# A minibinder at a tryptophan site on a cytochrome c domain

A tryptophan sits among leucines on a helical stretch of the target, a cytochrome c domain-containing protein from Gammaproteobacteria. Here we compare mutants of a 70-residue minibinder against this target, each made from the best design so far, the current lead. Every structure and binding effect described is computed rather than measured.

Target sequence: MLSKAVWPGLTAGLLLLASLPAVAETDGKQLYQQHCAKCHGDNGRANTLRGWLSFAQNLSKTKWQDRTSDDEIIAAIQQGPGAMPAYAEKFSADEQQSLVQYVRGLRQL

Starting binder: NKFTKKEIQMVMKYYRMYGETGDPEYDDRIIAIFEKNGAGDVQYEEDEDYEANIEELQEELYELLLKLNQ

Predicted complex (target, then binder):
């Protein structure tokens, strides 16, 4: 007899289908620290000797943040202008988006 | 800070080699010379809104070396 099992079950399941794929957590901070910070600085100010010699953009400036679109940041990450390395083949699109979000957080208050 | 004449010449040579090859090892060599002379943490002005080209930065680098020797 296999009836009955159906009701309570509840349901339970429902919910968890929100088991969002936790969406391959792509850690923009870790990527930034590993690949970007030596030139742009931990705080994005790029005013160290290495940043200056490499023409690294000061990512914390509000003027730059306001005038620069997310697509332009993505393009820079992908293409590696000047002395900046190109990451189009090294970072997935999700990783690039996570970097953009981290870079936006470097805005100087 | 007292960069010798030879050190200044090497910094300017390494900067030119960096511009010609793109090899970051030359930047590392410049940084090492600055660190030896106690200038490894020198900072530049933050409010540059325009992009300097290599020739302008070359002149600024030389002027920085002279300024640090004063």
């Amino acid at each position: 007899m296999l009836s009955k099992a159906v009701w309570p079950g509840l349901t339970a399941g429902l919910l968890l289908l929100a088991s969002l794929p936790a969406v391959a957590e792509t850690d923009g901070k870790q990527l930034y620290q590993q690949h970007c910070a030596k030139c742009h600085g931990d705080n994005g100010r790029a005013n160290t000797l290495r940043g200056w010699l490499s023409f690294a953009q000061n990512l914390s400036k509000t003027k730059w943040q306001d005038r620069t679109s997310d697509d332009e940041i993505i393009a820079a990450i992908q293409q590696g202008p000047g002395a900046m390395p190109a990451y189009a083949e090294k970072f997935s699109a999700d990783e690039q988006q996570s970097l953009v979000q981290y870079v936006r957080g470097l805005r100087q208050l | 800070n007292k960069f010798t004449k030879k050190e200044i010449q090497m910094v300017m040579k390494y900067y030119r080699m960096y511009g010609e090859t793109g090899d970051p090892e030359y930047d590392d060599r410049i940084i090492a010379i600055f660190e030896k002379n106690g200038a490894g943490d020198v900072q530049y002005e933050e409010d540059e809104d325009y992009e300097a080209n290599i020739e302008e930065l070359q002149e600024e680098l030389y002027e920085l070396l002279l300024k640090l020797n004063q």

## The binder's second and third helices and their connecting loop

The starting binder has no reliable modelled position on the target, so its contacts are unknown. The first edit, Leu64 to Ala in its third helix, is predicted to make binding weaker. The mutant cannot be placed either, leaving no contacts to explain the loss.

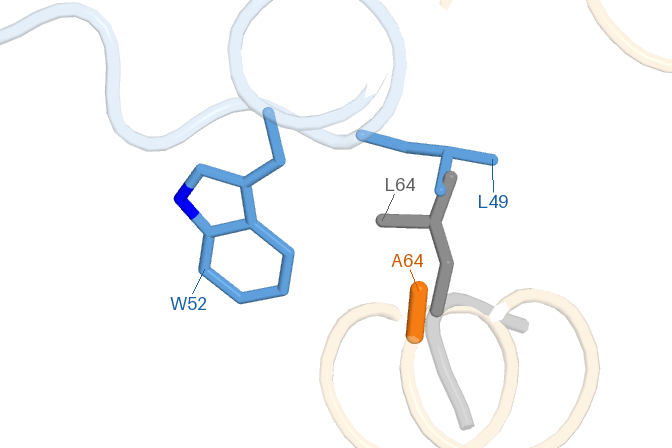
Binder Leu64 to Ala, with the old side chain gray, the new one orange, and target Leu49 and Trp52 blue. Dashes in these pictures mark polar contacts in a single prediction; the text counts only contacts that most of the models share.

Swapped into the current lead, Phe34 to Trp in the second helix impairs computed binding. The larger ring may fit poorly, but the docking remains too uncertain to tell.

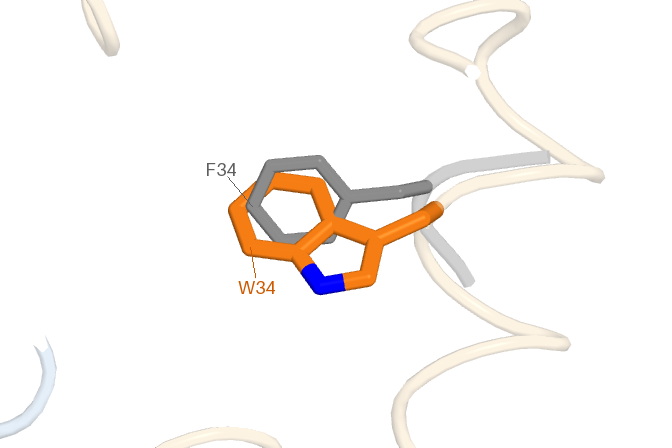
Binder Phe34 to Trp, with no target residue close enough to draw.

Asp28 to Leu removes a negative charge from the same binder helix. For this mutant, predicted binding deteriorates. Again, no dependable complex emerges to show why.

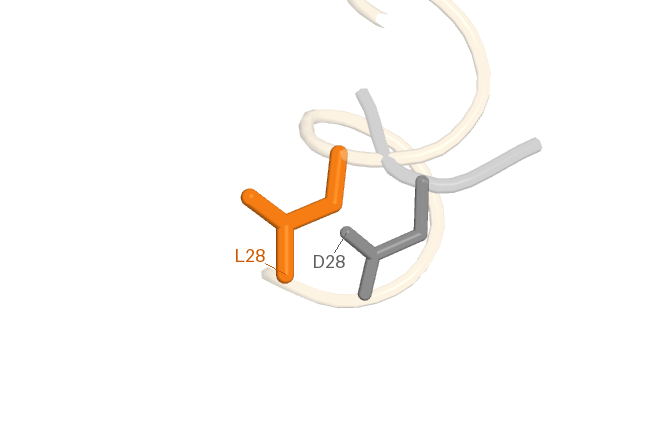
Binder Asp28 to Leu, with no target residue within drawing range.

With Gln43 to Tyr in the connecting loop, the binder is expected to hold the target less tightly than the current lead does. What the added ring touches is unresolved.

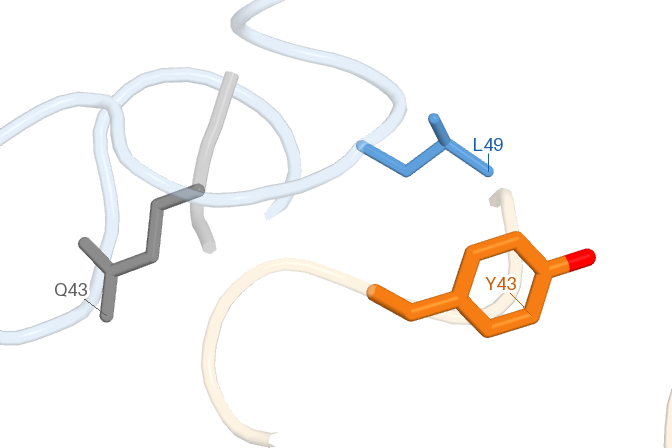
Binder Gln43 to Tyr, shown with target Leu49.

Leu61 to Phe, in the binder's third helix, sends predicted binding down. This mutant also lacks a settled position, so the cause is unclear. The starting design remains the current lead.

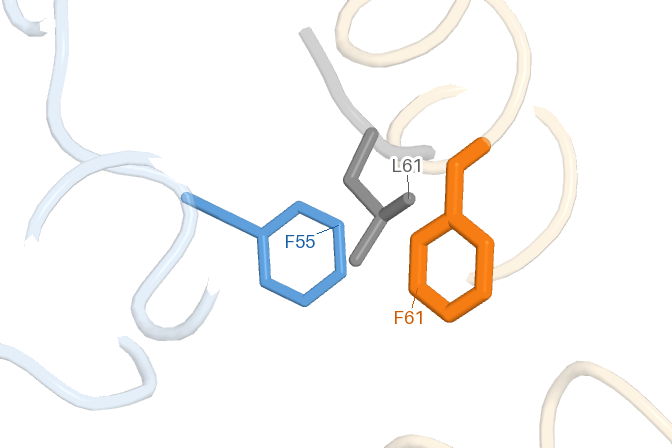
Binder Leu61 to Phe, shown with target Phe55.

Tyr44 to Val replaces a large ring in the binder's loop with a small, branched side chain. The edit makes predicted binding far stronger and is carried forward. The complex is now well defined: Val44 rests against target Asn47 and Trp52, and its backbone hydrogen-bonds to that of Asn47. Valine favors an extended backbone, which may suit this pairing, and it probably fits where tyrosine is too bulky.

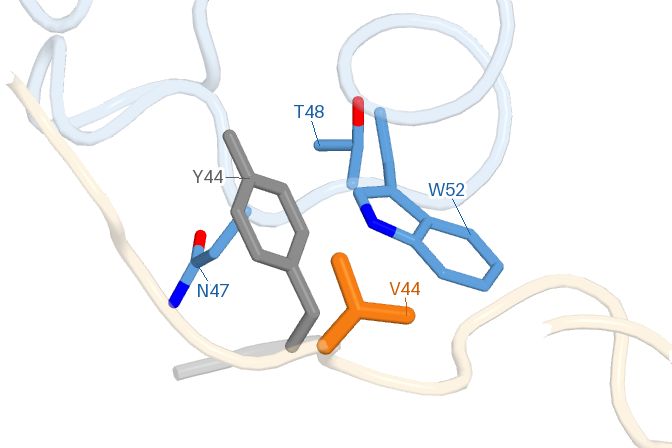
Binder Tyr44 to Val, shown with target Asn47, Thr48 and Trp52.

## Along the target helix, from Leu49 toward Phe55

Asn53 to Glu alters a binder loop residue that only grazes target Phe55. Introduced into the current lead, it severely impairs modelled binding, and the binder loses its defined position. So slight a contact does not explain this, though another negative charge may disturb an already acidic loop.

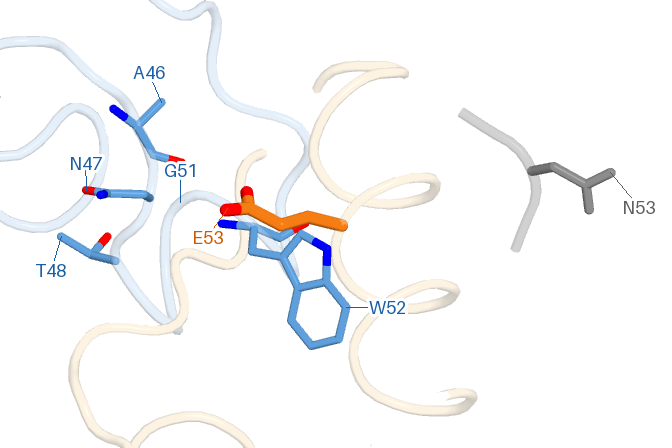
Binder Asn53 to Glu, overlaid on the earlier pose with target residues including Asn47 and Trp52.

Asp28 to Lys reverses the charge of a binder residue that now forms a salt bridge with target Arg50. Binding is expected to deteriorate sharply. The mutant has no trustworthy docking, plausibly because attraction to the arginine turns into repulsion. The earlier leucine also removes this acid, consistent with a preference for negative charge here.

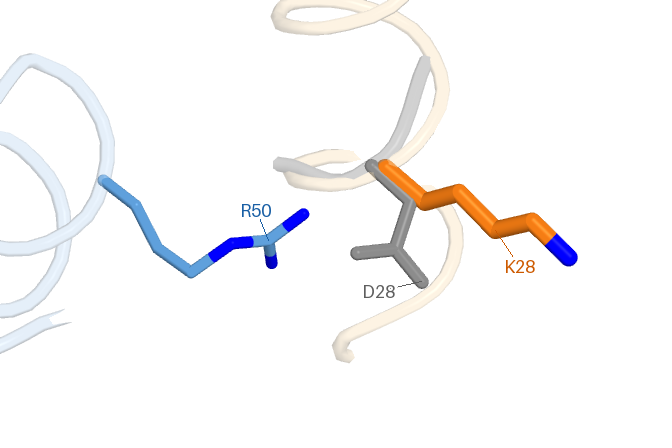
Binder Asp28 to Lys, overlaid on the earlier pose with target Arg50.

Val42 to His changes a binder loop residue that lies against target Leu49. This mutant is predicted to bind far less tightly than the current lead, and it cannot be placed reliably. The larger, more polar histidine is probably a poor partner for leucine's hydrocarbon side chain.

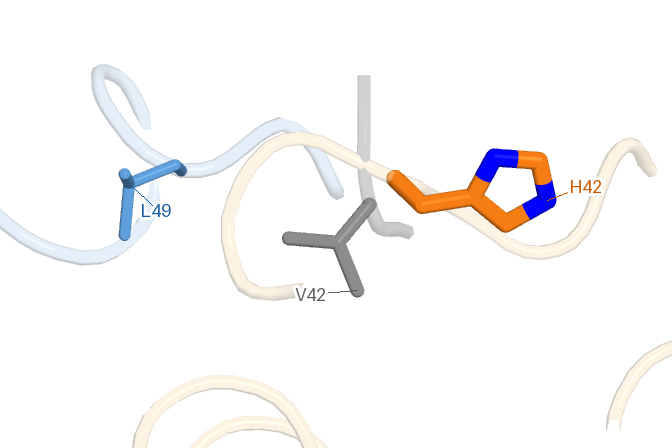
Binder Val42 to His, shown with target Leu49.

Asp27 to Ile falls in the binder's second helix, where the aspartate presses against target Leu53. Computed binding goes up, and the mutant becomes the current lead. Ile27 contacts target Leu53 and Ser54, while binder Ile30 loses touch with Leu53. Covering a leucine with a nonpolar group likely costs less than using a carboxylate, which must give up water to do so.

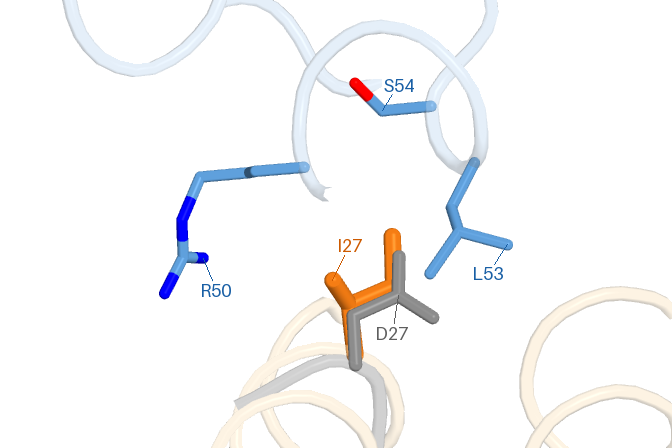
Binder Asp27 to Ile, shown with target Arg50, Leu53 and Ser54.

## The binder's first helix

Tyr18 to Asn shrinks a binder residue that brushes target Leu53, Ser54 and Ala83. The edit makes modelled binding weaker. Asparagine keeps no lasting contact with the target, suggesting that the ring's light touches matter, or that it helps support the binder's fold.

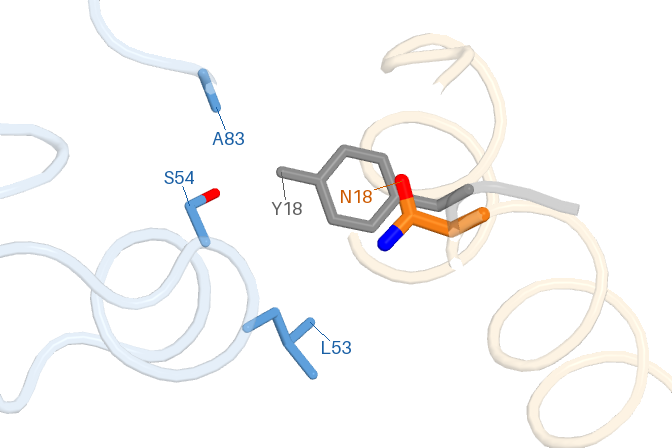
Binder Tyr18 to Asn, shown with target Leu53, Ser54 and Ala83.

Binder Tyr15 lies against target Leu53 and hydrogen-bonds to its backbone. Swapped into the current lead, Tyr15 to Trp leaves predicted binding about the same and is not kept. Tryptophan loses the hydrogen bond but touches both Leu53 and Phe55. Elsewhere, binder Ile30 regains target Leu53, and binder Glu46 hydrogen-bonds to target Asn58. The gains and the loss may roughly cancel.

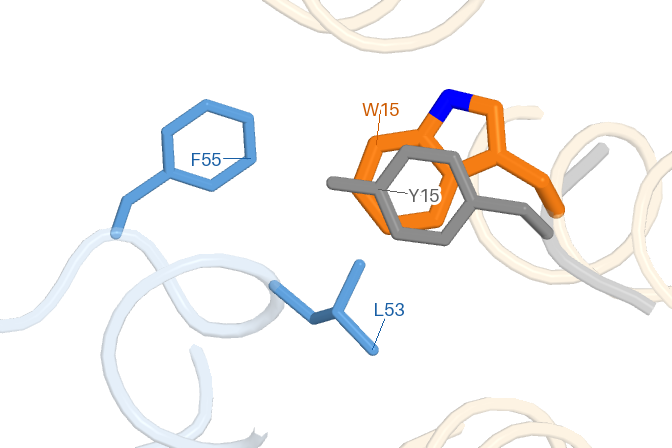
Binder Tyr15 to Trp, shown with target Leu53 and Phe55.

## The binder's loop around target Trp52

Asp49 to Trp enlarges a binder loop residue that has no consistent partner on the target. For this mutant, computed binding persists essentially unchanged, so the aspartate stays. The new ring meets target Trp52 and Phe55, and binder Ile30 again reaches target Leu53. Added contact does not guarantee a gain, perhaps because holding a loop side chain still has its own cost.

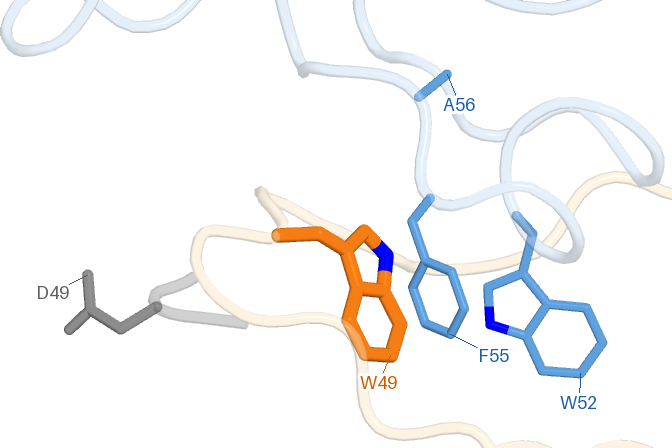
Binder Asp49 to Trp, shown with target Trp52, Phe55 and Ala56.

Glu46 to Tyr replaces a binder residue that touches target Arg45 and Asn47 and forms a salt bridge with the arginine. The mutant is predicted to bind more tightly than the current lead, and takes its place. Tyr46 hydrogen-bonds to the Arg45 backbone and lies against target Asn47 and Trp52, although binder Val44 stops packing against Asn47. Salt bridges also appear from binder Glu48 to target Arg45 and from binder Asp49 to target Lys61. The likely benefit is aromatic packing, gained while neighboring acids take over the charge pairing.

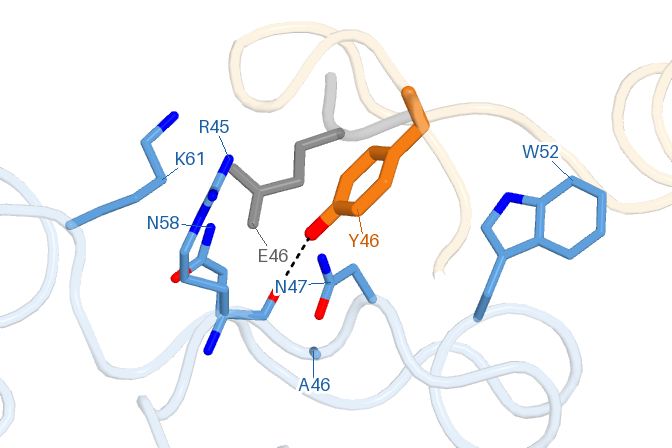
Binder Glu46 to Tyr, shown with target residues including Arg45, Asn47, Trp52 and Lys61.

Asn53 to Leu returns to the binder position that skims target Phe55. Predicted binding is flat, and the edit is not retained. Leucine makes the same marginal contact. Its tolerance here suggests that glutamate's earlier penalty comes from charge more than from losing asparagine.

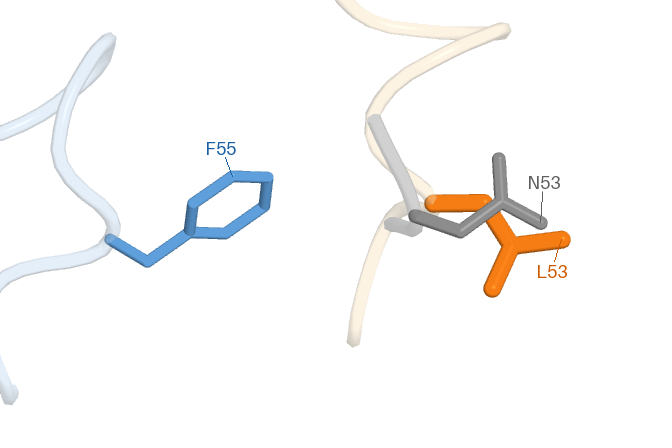
Binder Asn53 to Leu, shown with target Phe55.

Val44 to Phe changes the binder residue that touches target Trp52 and pairs with the backbone of target Asn47. The edit makes computed binding far weaker. Phenylalanine keeps the backbone bond and contacts target Asn47, Thr48, Leu49 and Trp52, but binder Tyr46 loses its hydrogen bond to target Arg45, and Glu48 its salt bridge. As with the original tyrosine, a bulky ring seems to push the loop out of position.

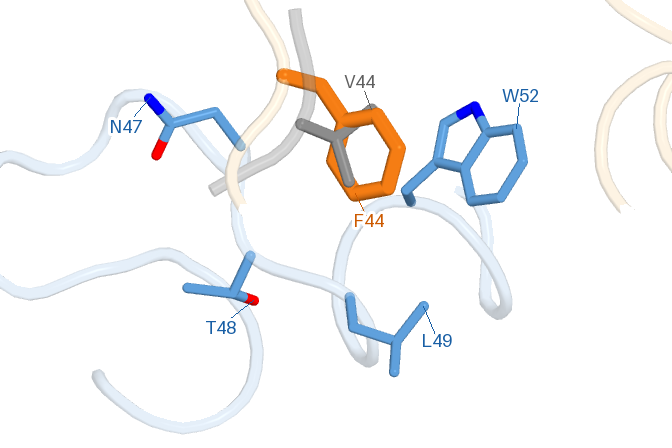
Binder Val44 to Phe, shown with target Asn47, Thr48, Leu49 and Trp52.

Asp49 to Leu removes the binder acid now paired with target Lys61. Placed in the current lead, it impairs predicted binding. Leucine finds no stable target contact, and the bridge from binder Glu48 to target Arg45 disappears, though binder Val44 packs against target Asn47 again. The earlier tryptophan may be tolerated because it makes contacts of its own, in a design with no Lys61 bridge to lose.

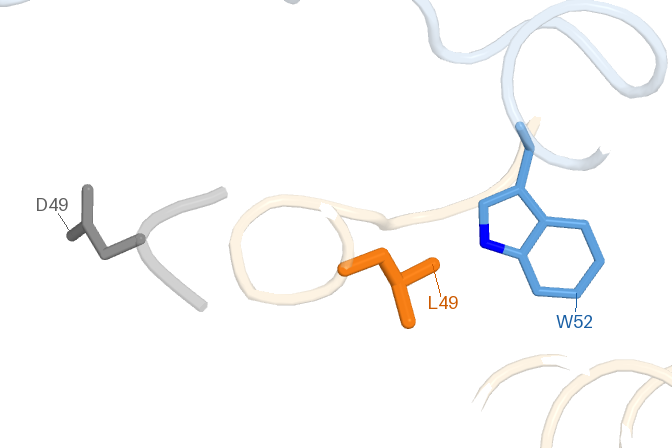
Binder Asp49 to Leu, shown with target Trp52.

## The interface as a whole

The best design overall carries Tyr44 to Val, Asp27 to Ile and Glu46 to Tyr. It is predicted to bind far better than the start, with a confidently modelled interface.

Final binder: NKFTKKEIQMVMKYYRMYGETGDPEYIDRIIAIFEKNGAGDVQVEYDEDYEANIEELQEELYELLLKLNQ

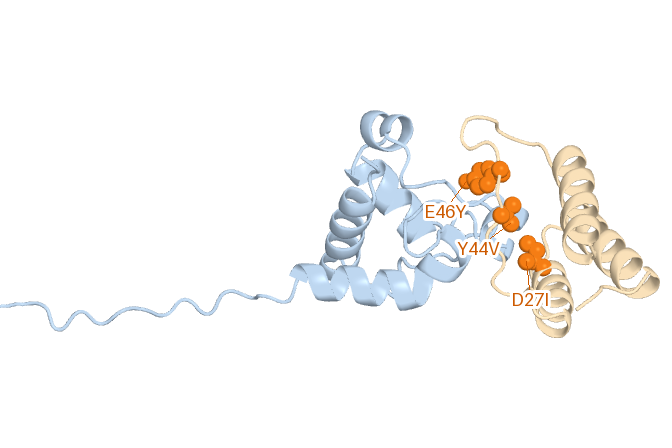
The final complex, with the target pale blue, the binder pale orange, and side chains that differ from the start as orange spheres.

The predictions favor a largely nonpolar surface over the target helix. Binder Ile31, Phe34 and Val42 cover target Leu49, while binder Tyr15, Ile27 and Leu61 meet target Leu53. Target Trp52 is surrounded by binder Val44, Tyr46, Leu57, Glu60 and Leu61, and target Phe55 lies against binder Ile54 and Leu57.

In the binder's loop, they favor a compact valine at 44, paired with the target backbone, and a tyrosine at 46 that both packs and hydrogen-bonds. Binder acids at 28, 48 and 49 complement target Arg50, Arg45 and Lys61, respectively. In the first helix, position 15 accepts tyrosine or tryptophan, and position 18 prefers tyrosine to asparagine.

The predictions weigh most heavily against a binder with an aromatic ring at 44, histidine at 42, lysine at 28 or glutamate at 53. They favor side chains that fit while preserving the loop's polar bonds over those that simply touch more of the target.